# Tuning a nanobody against an archaeal PPC domain

The starting design was a 114-residue nanobody docked against a PPC domain-containing protein from Archaea, with CDR3 lying across the target's strands and CDR2 resting on a helix.

Target: MTAAELDLGRNFVIRAEHDSDIIQYIIKFAEDNEIEIGTFMAIGALKNAKLGFYNQKEHEYQEMEIASPHEIASCLGNISLKDKKPFVHAHAVLADESGETRAGHLIGGTVFAAEIHLRELKGPKLERKHDDVTDLSLWKME

Starting nanobody: QVQLQESGGGLVQAGGSLRLSCAASGSTYIFEEMGWYRQAPGKQREFVAISRGGFTYYAGSVKGRFTISRDNAKNTVYLQMNSLEPEDTAVYYCNVEFGLVEYWGQGTQVTVSA

Predicted structure:
Amino acid sequence: MTAAELDLGRNFVIRAEHDSDIIQYIIKFAEDNEIEIGTFMAIGALKNAKLGFYNQKEHEYQEMEIASPHEIASCLGNISLKDKKPFVHAHAVLADESGETRAGHLIGGTVFAAEIHLRELKGPKLERKHDDVTDLSLWKME
Amino acid sequence: QVQLQESGGGLVQAGGSLRLSCAASGSTYIFEEMGWYRQAPGKQREFVAISRGGFTYYAGSVKGRFTISRDNAKNTVYLQMNSLEPEDTAVYYCNVEFGLVEYWGQGTQVTVSA
Repeated sequence: MTAAELDLGRNFVIRAEHDSDIIQYIIKFAEDNEIEIGTFMAIGALKNAKLGFYNQKEHEYQEMEIASPHEIASCLGNISLKDKKPFVHAHAVLADESGETRAGHLIGGTVFAAEIHLRELKGPKLERKHDDVTDLSLWKME
Repeated sequence: QVQLQESGGGLVQAGGSLRLSCAASGSTYIFEEMGWYRQAPGKQREFVAISRGGFTYYAGSVKGRFTISRDNAKNTVYLQMNSLEPEDTAVYYCNVEFGLVEYWGQGTQVTVSA
């Protein structure tokens, strides 16, 4: 089975705290509000960030440092469980002052300003487990 | 390949202290999350403490007694355990994460005698 049916839970609009890490902020929000499953989108600006690219041949991440202010042109993510705690998986498209973009797995980034819409989902727990084919922690679908 | 080396476990009397360390090697990047979990005999593995993006988080049962810290230059995480109680007896595991990849240590035994 490759899909799970879930119900709608609460909806949140969130203004992330200036100088917080955007990923840590969402994790903390999920912990504090007992959110186990969700989706979110974010827009705004980061002072700096770190993106990841997964090398599919070597099964290793390559990181990209974003050392200057960037616009969050898009950030899409989900919340699930890993080892019984909230886990955030997000990708972002970040634009510099000229509009040139960099994109990938959002490891983290320092918030200048960020506005987040988070939709909680309800249902059976959605847990991440090691996947032997990819070596990634993916949703266990059963 | 990434390898985790745990150290600092052992036998200690109640009220005593231990300092665990876990060094990660074989990575070209600093792990975003580094932390400690423990498993007592007959129980499920439970969260102890994590350091993530400059923030620290603790299980309620250890808050105020345990302190997590890290040295990014050495890609190493530490757990200072003070005021140890017999209930802290467990195998302590190091865990590190970057993106959707994680690694676990082999564990180090901590035994707290009355």

Numbering runs sequentially along each chain, without an antibody scheme. All structures and binding effects were predicted computationally, not measured.

In CDR3, Phe98 packed against the target's Lys50, Tyr61, Glu63 and Ile107. Its neighbour Leu100 sat among target Phe87, His89, His105 and Leu136, with backbone hydrogen bonds to Tyr61 and Ser137. In CDR2, Arg52 and Phe55 met the target's helix at Gln24. Each round modified the best design so far, called the reference.

## Round 1: Gly53Ser, Phe98Tyr, Gly99Lys

Changing glycine 53 to serine, phenylalanine 98 to tyrosine and glycine 99 to lysine gave a predicted loss. Gly53 had grazed target Gln24, while Gly99 lay near target Tyr61, Phe87, His105 and Ile107. Replacing either glycine may have crowded the interface, but the variant could not be placed reliably.

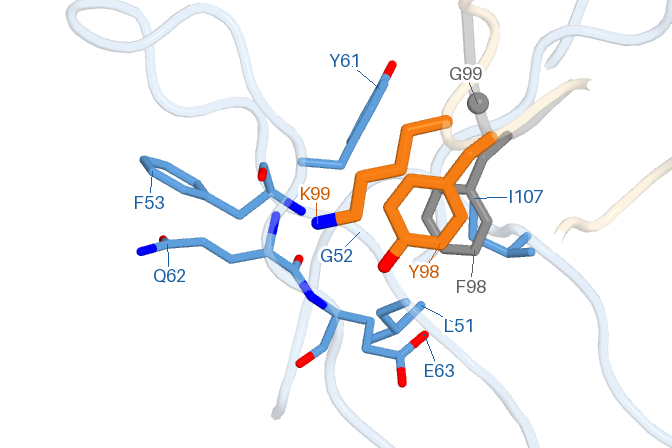
Phe98Tyr and Gly99Lys overlaid on the earlier pose near target Tyr61, Glu63 and Ile107, with old side chains gray, new ones orange and target residues blue. Throughout, dashed lines are the polar contacts of just the one model drawn; the discussion ignores those that don't recur across predictions.

## Round 2: Phe98Glu, Gly99Tyr

Phenylalanine 98 to glutamate with glycine 99 to tyrosine made a far poorer predicted binder. Its position was again uncertain. An acid replacing the ring beside target Glu63 could have been repelled, and the added bulk at 99 was equally suspect.

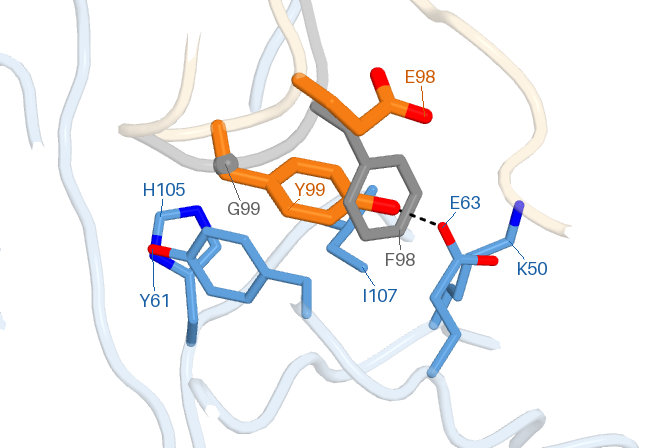
Gly99Tyr and Phe98Glu with target Tyr61, Glu63, His105 and Ile107.

## Round 3: Tyr29Arg, Phe98Gln, Gly99Ser

Tyrosine 29 to arginine, phenylalanine 98 to glutamine and glycine 99 to serine together produced a predicted loss. Both rings, including Tyr29 in CDR1, had leaned on target Glu63. No dependable pose emerged to show whether polar groups could replace that packing.

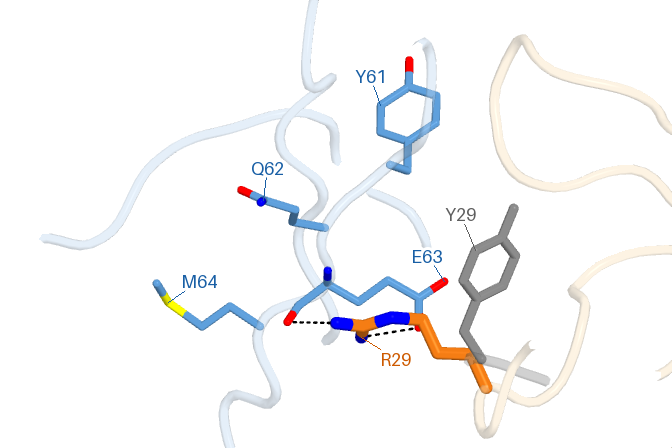
Tyr29Arg near target Tyr61 and Glu63.

## Round 4: Glu97Gly, Val101Arg

Two CDR3 substitutions, glutamate 97 to glycine and valine 101 to arginine, brought a predicted gain and became the reference. Arg101 kept valine's packing on target Tyr54 and Tyr61, reached Asp135 and hydrogen-bonded to the His59 backbone. A long, positively charged side chain plausibly suited this aromatic patch with acidic edges. Position 97 lost its salt bridge to target Lys82, but the binder's Glu33 formed one instead. Neither substitution was tested alone.

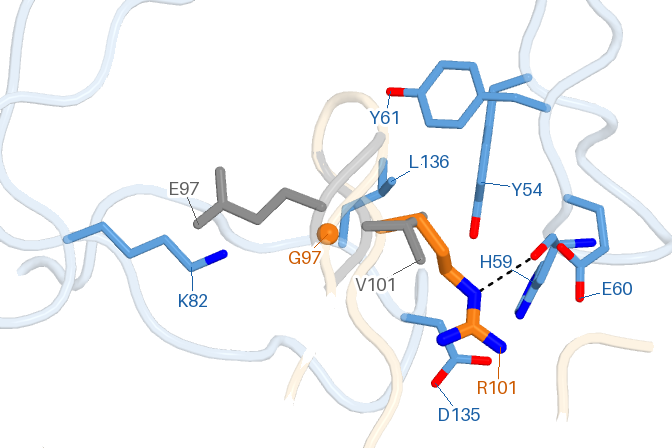
Val101Arg and Glu97Gly with target Tyr54, His59, Tyr61, Lys82 and Asp135.

## Round 5: Glu33Ser, Gly99Gln, Leu100Ile

A poorer predicted binder resulted from glutamate 33 to serine, glycine 99 to glutamine and leucine 100 to isoleucine. Gln99 added packing and a hydrogen bond to target His105. However, Ser33 gave up the bridge to target Lys82, and Ile100 lacked leucine's backbone hydrogen bond to target Tyr61. Any of the three could have been responsible.

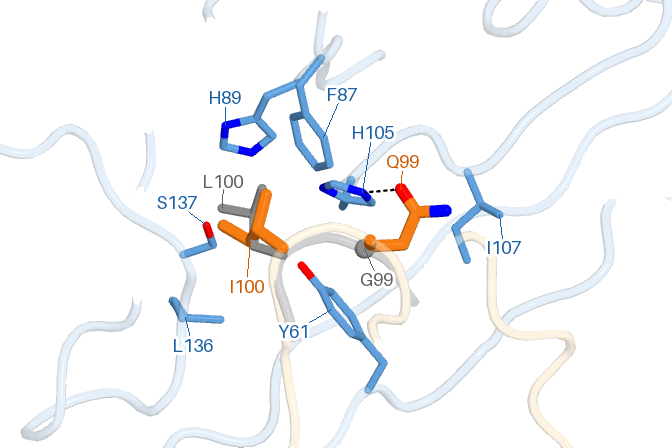
Leu100Ile and Gly99Gln among target Tyr61, Phe87, His89, His105 and Leu136.

## Round 6: Phe55Ile

Phenylalanine 55 to isoleucine, in CDR2, yielded a predicted gain on its own and was carried forward. Both side chains packed on Ile27 and Lys28 of the target's helix, so those contacts did not explain the difference. The smaller group may have let the nanobody settle better, since new contacts appeared elsewhere, including a salt bridge from its Arg52 to target Asp83.

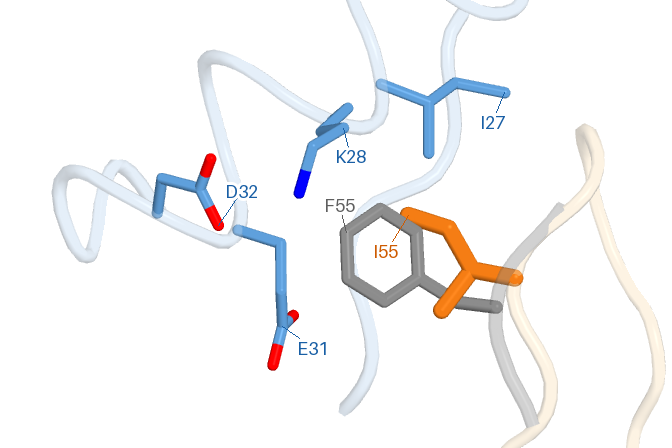
Phe55Ile beside target Ile27, Lys28 and Glu31.

## Round 7: Tyr29Leu, Phe98Tyr

With tyrosine 29 to leucine and phenylalanine 98 to tyrosine, the design became a better predicted binder and the new reference. Leu29 exchanged contacts with target Glu60 and Tyr61 for packing on Glu63. Tyr98 preserved the ring's packing and added a hydrogen bond to target Glu63, an acid well suited to its hydroxyl. In hindsight, round 1's loss more likely came from the glycine replacements.

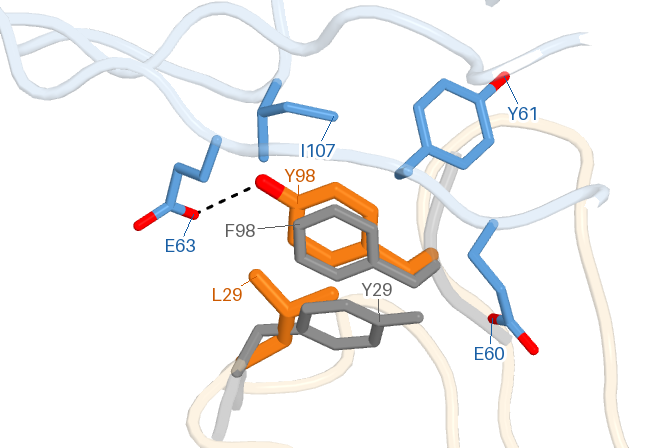
Phe98Tyr and Tyr29Leu with target Glu60, Tyr61, Glu63 and Ile107.

## Round 8: Glu33Asp

Shortening glutamate 33 to aspartate in CDR1 left predicted binding essentially unchanged, and the reference stood. The salt bridge to target Lys82 disappeared, but so did the close approach to the like-charged Asp83. The two effects may have cancelled.

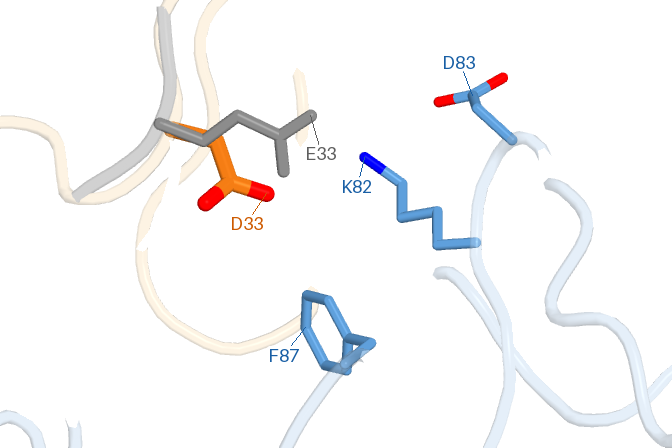
Glu33Asp near target Lys82, Asp83 and Phe87.

## Round 9: Gly99Tyr

Glycine 99 to tyrosine alone caused a large predicted loss. Where glycine had made only glancing contact, the ring packed on target Tyr61, His89 and His105 and hydrogen-bonded to the Ala90 backbone. Meanwhile, the binder's Glu32 and Arg52 lost packing on target Ile107 and Lys82, respectively. Every variant replacing Gly99 had fared worse, suggesting that the loop needed glycine's small size or backbone freedom.

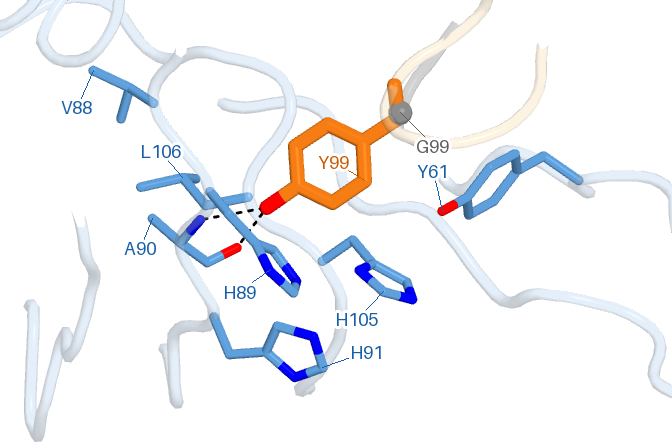
Gly99Tyr among target Tyr61, His89, Ala90 and His105.

## Round 10: Glu32Pro, Glu33Asp, Tyr57Phe

A predicted gain followed glutamate 32 to proline, glutamate 33 to aspartate and tyrosine 57 to phenylalanine, and all three entered the reference. Pro32 and Asp33 only brushed target Ile107 and Phe87, respectively. In CDR2, Phe57 lost tyrosine's hydrogen bond to target Glu31 but extended its packing from Glu31 and Lys85 to Ile27 and Pro86. Those nonpolar neighbours may have preferred a plain ring, although its contribution was not isolated.

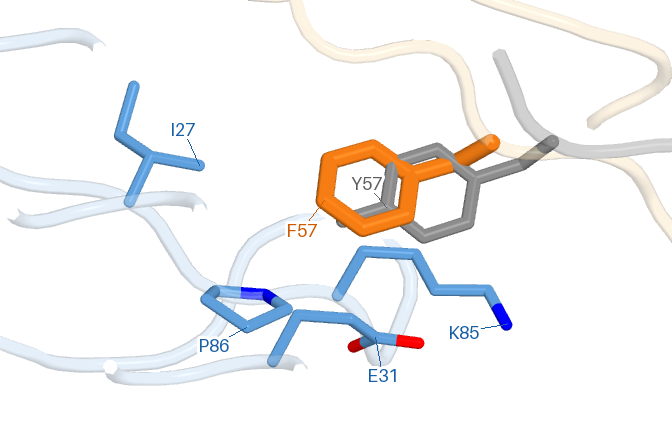
Tyr57Phe with target Ile27, Glu31, Lys85 and Pro86.

## Round 11: Tyr98Asn

Tyrosine 98 to asparagine made a poorer predicted binder. The amide still hydrogen-bonded to target Glu63 but no longer packed on it, Tyr61 or Ile107. Apparently the hydrogen bond could not make up for the missing ring.

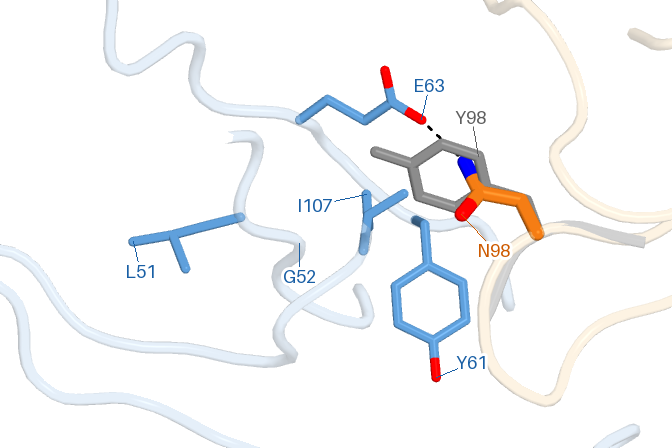
Tyr98Asn near target Tyr61, Glu63 and Ile107.

## Round 12: Leu29Ile, Phe57Ile

Changing leucine 29 to isoleucine and phenylalanine 57 to isoleucine led to a large predicted loss. Ile29 scarcely reached target Glu63. Ile57 retained only target Lys85, abandoning Ile27, Glu31 and Pro86, and the binder's Arg52 let go of target Lys82. A short, branched side chain at 57 probably could not span the gap between helix and strand.

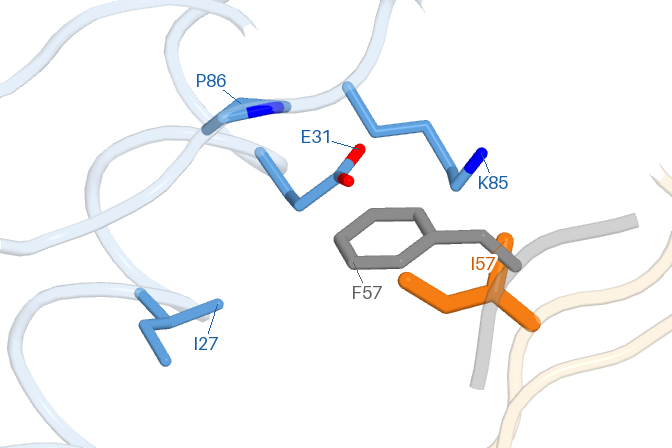
Phe57Ile with target Ile27, Glu31, Lys85 and Pro86.

## Round 13: Leu29Gly

Leucine 29 to glycine made no appreciable predicted difference, so the reference kept leucine. Its packing on target Glu63 vanished and was evidently dispensable. This pointed to position 57 as the likelier cause of round 12's loss.

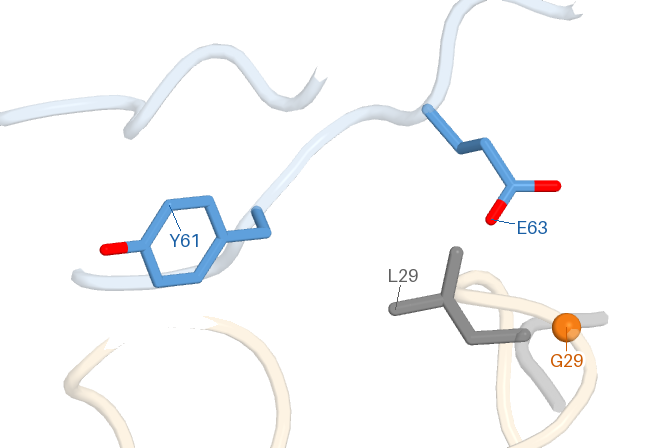
Leu29Gly near target Tyr61 and Glu63.

## Round 14: Leu29Ser, Phe57Ala, Tyr98Arg

Leucine 29 to serine, phenylalanine 57 to alanine and tyrosine 98 to arginine produced a far poorer predicted binder. Ser29 hydrogen-bonded to target Glu63 and Arg98 formed a salt bridge with it. However, Arg98 missed target Ile107, Ala57 touched only Lys85, and the binder's Gly53 and Ile55 lost contacts with the helix. The new polar bonds seemingly could not repay the removal of both rings.

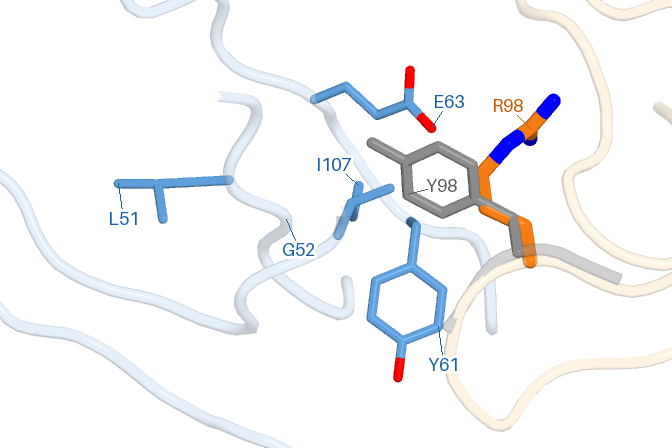
Tyr98Arg beside target Tyr61, Glu63 and Ile107.

## Round 15: Tyr98His

Tyrosine 98 to histidine gave a predicted loss. Histidine kept the same packing partners and the hydrogen bond to target Glu63, so its own contacts offered no explanation. As with asparagine, the binder's Arg52, Leu100 and Arg101 each lost a contact, hinting that a smaller side chain subtly changed the fit.

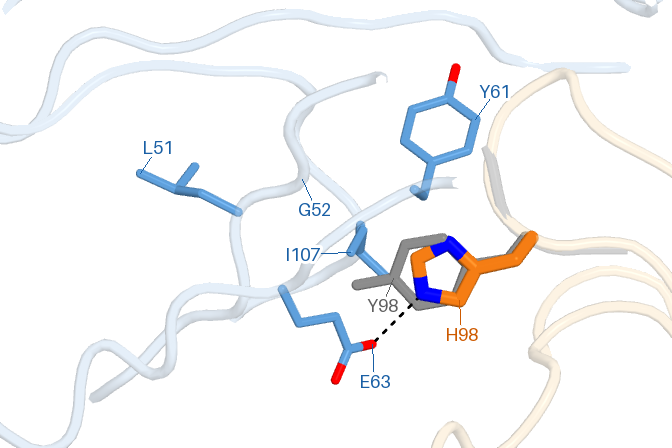
Tyr98His beside target Tyr61, Glu63 and Ile107.

## The best design

The round 10 design, which combined the substitutions of rounds 4, 6, 7 and 10, was the best overall. It was a far better predicted binder than the start, with a confidently modelled interface.

Final nanobody: QVQLQESGGGLVQAGGSLRLSCAASGSTLIFPDMGWYRQAPGKQREFVAISRGGITFYAGSVKGRFTISRDNAKNTVYLQMNSLEPEDTAVYYCNVGYGLREYWGQGTQVTVSA

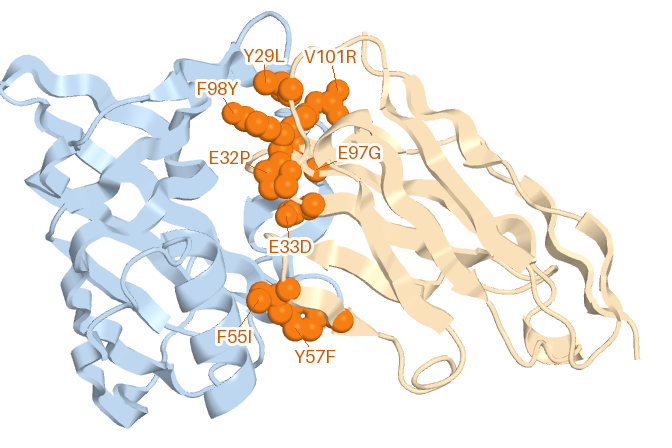
The whole final complex, with the target pale blue, the binder pale orange and side chains that differ from the start as orange spheres.

## What this target wants

In CDR3, the predictions favored tyrosine at 98, covering target Tyr61 and Ile107 while hydrogen-bonding to Glu63, followed by glycine at 99. Leu100 remained against target Phe87, His89, His105 and Leu136. Arg101, adopted together with Gly97, lay along target Tyr54 and Tyr61 and formed a salt bridge with Glu60.

In CDR2, they favored isoleucine over phenylalanine at 55 against the helix, and an aromatic ring at 57 reaching target Ile27 and Pro86. Arg52, never varied, hydrogen-bonded to the target backbone at Lys82, Lys85 and Pro86. CDR1 seemed more forgiving, tolerating glycine at 29 and aspartate at 33.

The predictions argued against adding a side chain at 99, shrinking the ring at 57, or trading Tyr98's broad packing for a polar contact alone.